Client: A valine on a strand of the target sits where the binder's strand and first two helices converge. The target is a DUF370 domain-containing protein from a Candidatus Aminicenantes bacterium.

Target sequence: MDTVNIGYNNSVMLERIVAVINAEGNAARKLRTAAYSKYKLVEATKGKKTRSMIVMDSGHLVLSILTCETLNERIKRADEIIQVVEPEKVTVNINGINHEI

Starting 82-residue minibinder: MENEVTIQRKPLTKEQLENIMDIFGEVVEKNPDDEDVRRFVAGILKGIAEGATGPLAEDIPDFEDDDFESIAKLIKKYYDSQ

Consultant: That is the target's V18, contacted by binder Q8, L12, I20 and I48. All structures and outcomes here are computed, not measured. Each mutant is compared with its parent, the best binder so far.

Client: I to T at position 20, D to Y at 34 and I to T at 44 would impair recognition. True?

Consultant: Not true; predicted recognition holds steady, and the parent stays. Both threonines only graze the target, loosening contact with its V18, V55 and I21. Y34 rests against target K30, replacing a salt bridge. These losses appear tolerable together.

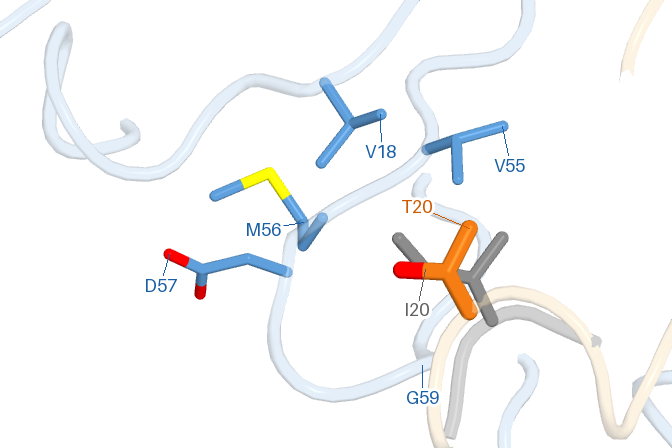
I to T at position 20, old side chain gray and new orange, with target V18, V55 and D57 in blue. These views use one predicted model apiece and draw its polar contacts as dashes; the description keeps to bonds found in a majority of the models.

Client: Suppose we have F to H at position 24 and E to Q at 26. A poorer binder?

Consultant: Yes, predicted to be poorer. H24 still meets target L31 and V55, while Q26 trades packing against target A34 and K38 for a hydrogen bond to S37. A polar ring may suit that hydrophobic patch less, but either mutation could be responsible.

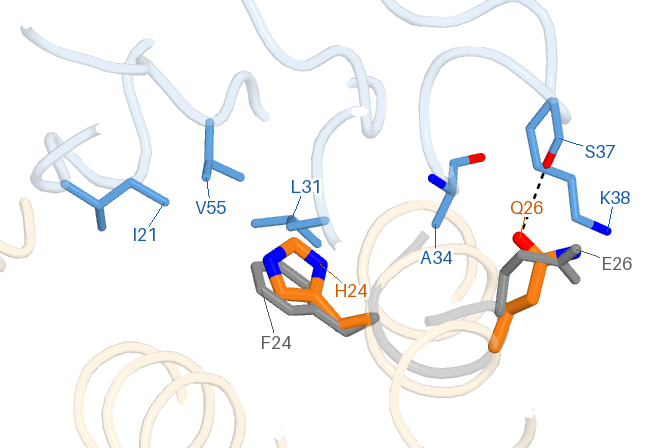
F to H at position 24 and E to Q at 26, with target L31, S37, K38 and V55.

Client: Any binding benefit from Q to R at position 8 with I to T at 44?

Consultant: Yes, a predicted benefit, and this becomes the parent. R8 keeps the backbone pairing with target V18, and its longer, charged side chain adds packing against L14 and I75, hydrogen bonds to the target backbone and a salt bridge with D79. T44 hardly reaches target I21, so arginine is the likelier contributor, though it is not isolated.

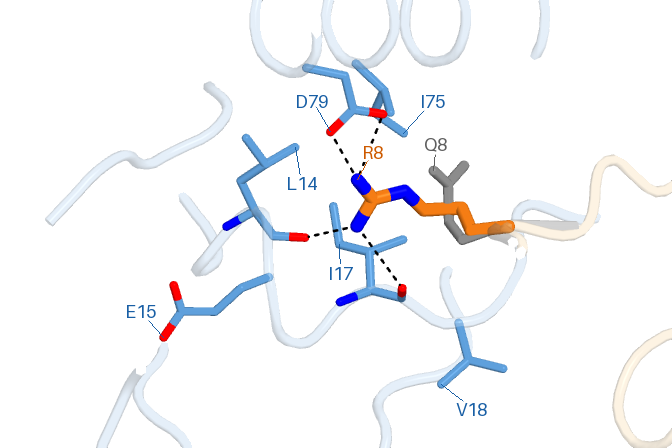
Q to R at position 8, with target L14, V18, I75 and D79.

Client: What is expected from N to I at position 3, R to F at 8 and A to V at 42?

Consultant: Likely impaired binding. I3 gives up hydrogen bonds to the backbone of target N22 and E24. F8 still meets target I75 but loses the D79 salt bridge, and V42 makes no lasting contact. The binder also shifts, which obscures the cause.

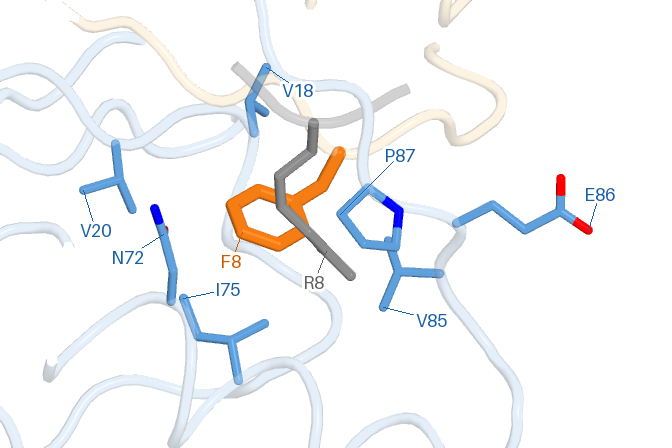
R to F at position 8, with target V18, V20, I75 and P87.

Client: K to E at position 10, Q to M at 16 and D to N at 34 would impair recognition. True?

Consultant: True, and the predicted loss is large. Positions 10 and 16 lose their salt bridge and hydrogen bond to target D57, and E10 lies near the like-charged target E86. N34 drops the salt bridge with target K30. Poorer charge matching is a plausible reason.

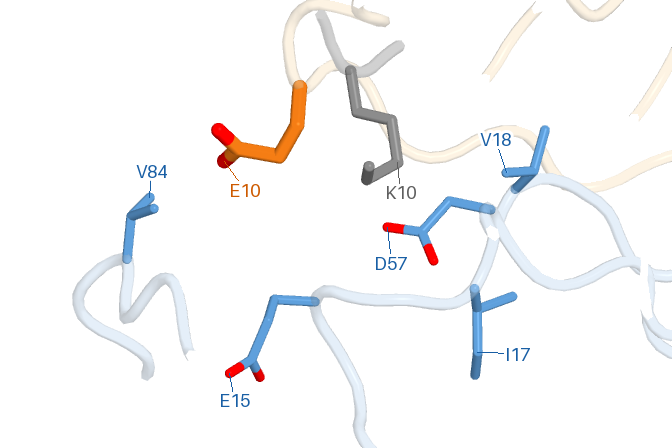
K to E at position 10, with target E15, V18 and D57.

Client: Would K to H at position 10 with I to V at 48 make a poorer binder?

Consultant: Yes, a poorer one in the model. H10 keeps the hydrogen bond to target E15's backbone but touches D57 without a salt bridge. V48 still meets target V18. The lost charge or the shorter side chain might explain it.

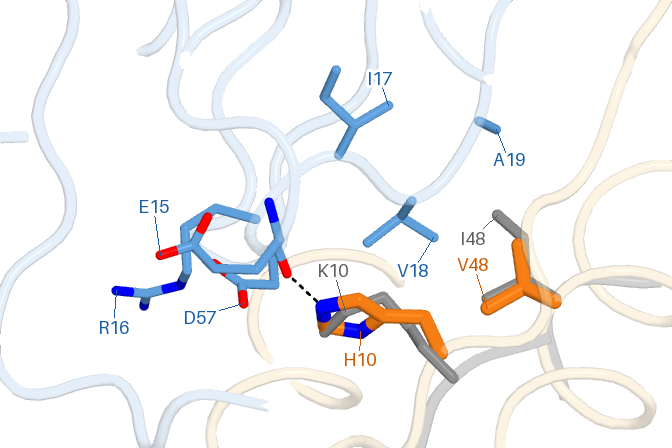
K to H at position 10 and I to V at 48, with target E15, V18 and D57.

Client: Any benefit from R to S at position 8, D to N at 34 and F to V at 40?

Consultant: None; they are a major predicted liability. S8 only brushes the target strand, the salt bridges to target D79 and K30 vanish, and V40 no longer reaches target L31. Binder E4 and T6 lose their backbone pairing, suggesting a disturbed strand.

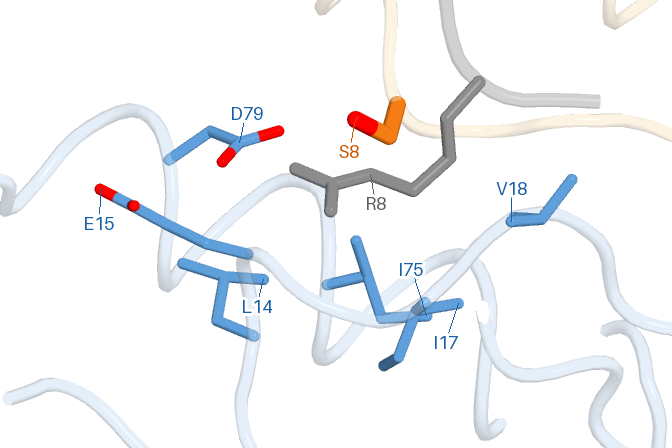
R to S at position 8, with target I17, V18, I75 and D79.

Client: How should R to H at position 8 with I to Q at 48 compare with the parent?

Consultant: Binding is expected to be far weaker. H8 retains backbone pairing but loses target L14 and D79. Polar Q48 scarcely meets target V18, and binder K10 loses both V18 and D57. Uncovering the hydrophobic valine may be part of the cost.

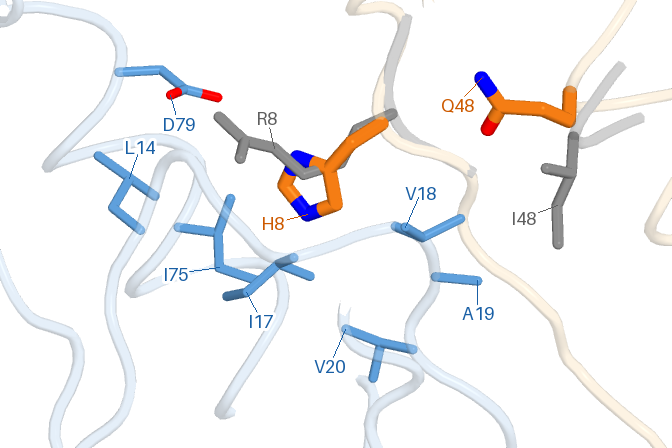
R to H at position 8 and I to Q at 48, with target V18, I75 and D79.

Client: R to P at position 8, I to M at 20 and F to Y at 40 would impair recognition. True?

Consultant: True, severely so in the prediction. Proline has no backbone NH to donate, and the pairing with target V18 disappears along with arginine's reach. M20 keeps the same partners and Y40 adds a hydrogen bond to target N22's backbone, so suspicion falls mainly on proline.

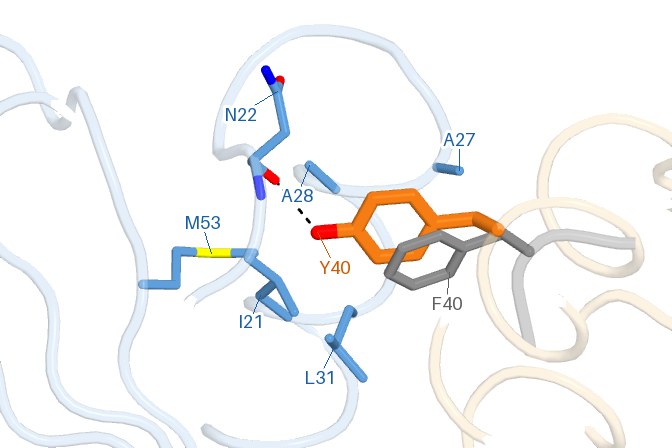
F to Y at position 40, with target I21, N22, A27 and L31.

Client: Suppose F to I at position 24 and F to W at 40 are present. A poorer binder?

Consultant: Yes, predicted to be much poorer. I24 loses target L31 and finds no steady replacement, while W40 keeps target I21 and L31 but loses A27. Binder I20, V27 and I48 also lose packing, so the new shapes may seat both helices badly.

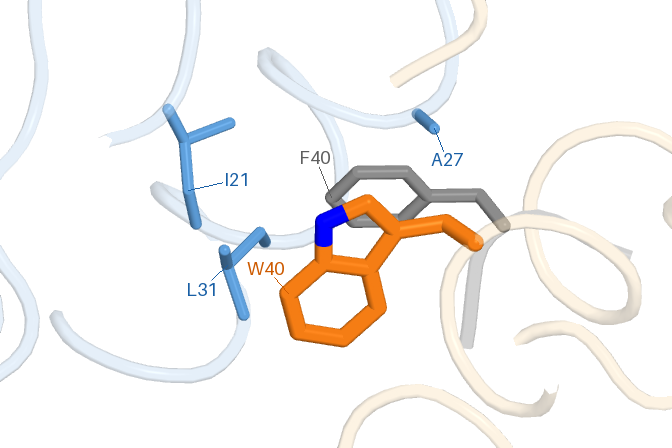
F to W at position 40, with target I21, A27 and L31.

Client: Any benefit from Q to T at position 16 with E to W at 26?

Consultant: None; the pair is a predicted liability. The shorter T16 touches target D57 but loses the hydrogen bond. W26 keeps target A34 and K38 and adds a hydrogen bond to S37, apparently too little compensation.

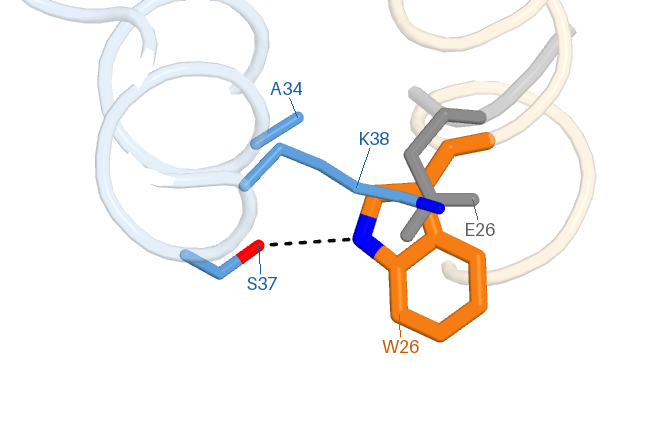
E to W at position 26, with target A34, S37 and K38.

Client: Give the expected outcome of F to L at position 40, P to M at 55 and L to A at 74.

Consultant: Likely improved binding, and all three pass into the new parent. L40 keeps target A27 but leaves I21 and L31, while M55 and A74 make no steady target contact. Binder I23 gains target L61, I48 gains A19, and N31 hydrogen-bonds to K30. The helices may settle better, but the contacts single out no mutation.

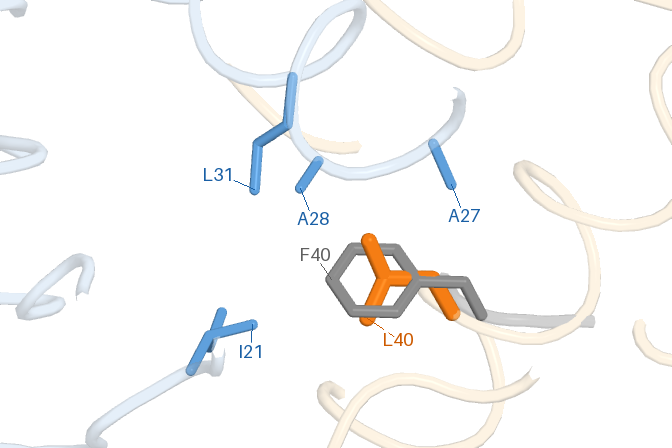
F to L at position 40, with target I21, A27 and L31.

Client: I to V at position 23 and E to K at 58 would impair recognition. True?

Consultant: Not true; modelled recognition is about the same, so the parent stays. V23 keeps target A35 and K40 while losing L31 and L61, and K58 has no lasting partner. Binder F24 picks up target V55, perhaps offsetting the loss.

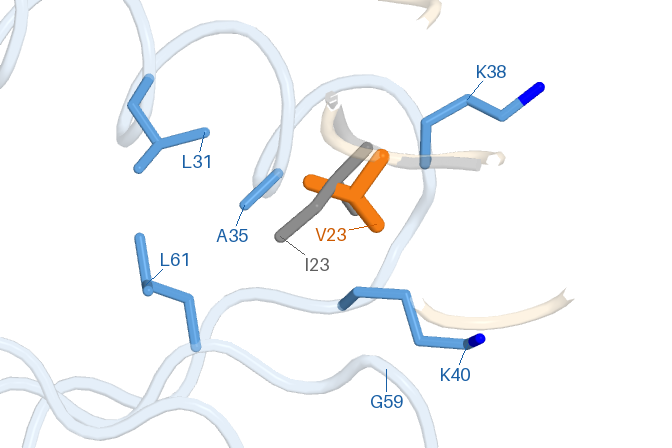
I to V at position 23, with target L31, A35, K40 and L61.

Client: With N to I at position 3, A to V at 42 and S to A at 70, is the binder poorer?

Consultant: Yes, by prediction. Isoleucine's side chain cannot replace asparagine's hydrogen bonds to the backbone of target N22 and E24, and it merely skims A27. That seems the likeliest cause, although V42 and A70, without steady target contacts, could affect the fold.

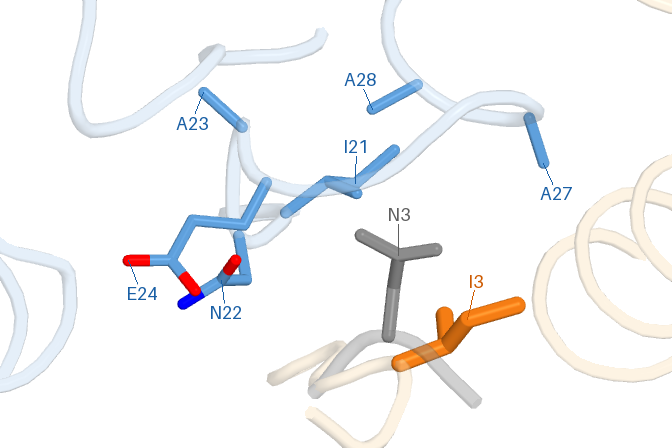
N to I at position 3, with target N22, E24 and A27.

Client: Any benefit from Q to V at position 16, N to K at 31 and T to S at 44?

Consultant: None; predicted binding falls. V16 and K31 keep their packing but lose hydrogen bonds to target D57 and K30 respectively, and binder K10 loses its salt bridge. S44, like threonine, hardly meets target I21. The missing polar contacts probably contribute.

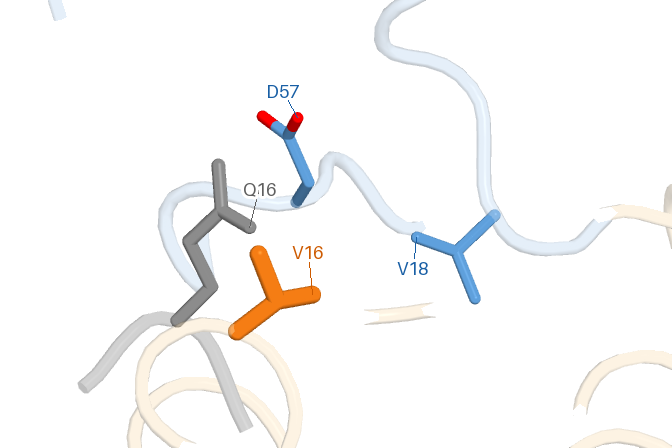
Q to V at position 16, with target V18 and D57.

Client: What is expected from V to I at position 5, K to N at 10 and I to H at 20?

Consultant: Likely much weaker binding. I5 loosens from target I21, N10 loses the salt bridge to target D57, and H20 leaves target V18 and V55 to hydrogen-bond with M56's backbone. The whole binder shifts, so the blame is hard to divide.

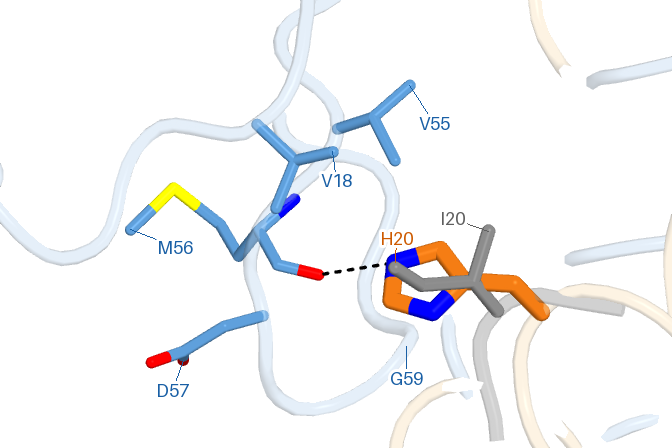
I to H at position 20, with target V18, V55, M56 and D57.

Client: R to F at position 8, V to A at 37 and A to E at 74 would impair recognition. True?

Consultant: Not true; computed recognition holds, and the parent is kept. F8 loses target L14 and D79 but preserves the backbone pairing and adds packing against V20 and N72, which may compensate. A37 loses target K30, and E74 makes no steady contact. Binder K10's salt bridge also goes, without a net penalty.

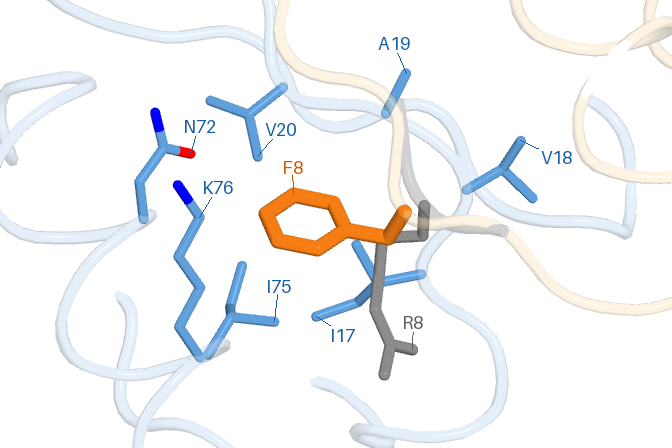
R to F at position 8, with target V18, V20, N72 and I75.

Client: Which design comes out best?

Consultant: The one with Q to R at position 8, F to L at 40, I to T at 44, P to M at 55 and L to A at 74. Its interface is confidently modelled, and it is predicted to bind better than the start.

Final sequence: MENEVTIRRKPLTKEQLENIMDIFGEVVEKNPDDEDVRRLVAGTLKGIAEGATGMLAEDIPDFEDDDFESIAKAIKKYYDSQ

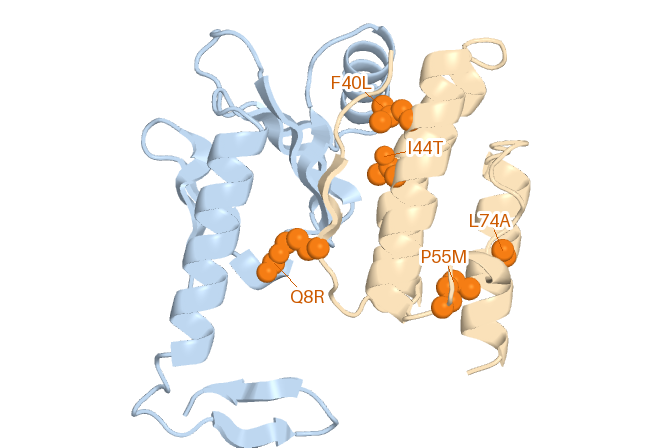
The final complex, target pale blue and binder pale orange, with side chains that differ from the start as orange spheres.

Client: What does this target want from a binder?

Consultant: The predictions favor a strand whose positions 4, 6 and 8 pair with the backbone of target N22, V20 and V18, preceded by a hydrogen-bonding N3. Position 8 suits arginine reaching target I75 and D79, though phenylalanine can be tolerated. They also favor binder K10 and Q16 beside target D57, and N31 and D34 beside target K30, although no single salt bridge appears indispensable.

On the helices, they favor hydrophobic side chains at binder 20, 23, 24 and 48 over target V18, L31 and V55, with leucine at 40 and some room for smaller residues at 20, 23 and 44. They discourage proline, serine or histidine at 8, replacing K10 or F24, losing the hydrogen bonds at 3 or 16, larger rings at 40 and glutamine at 48. Each preference is inferred from mutations made in combination.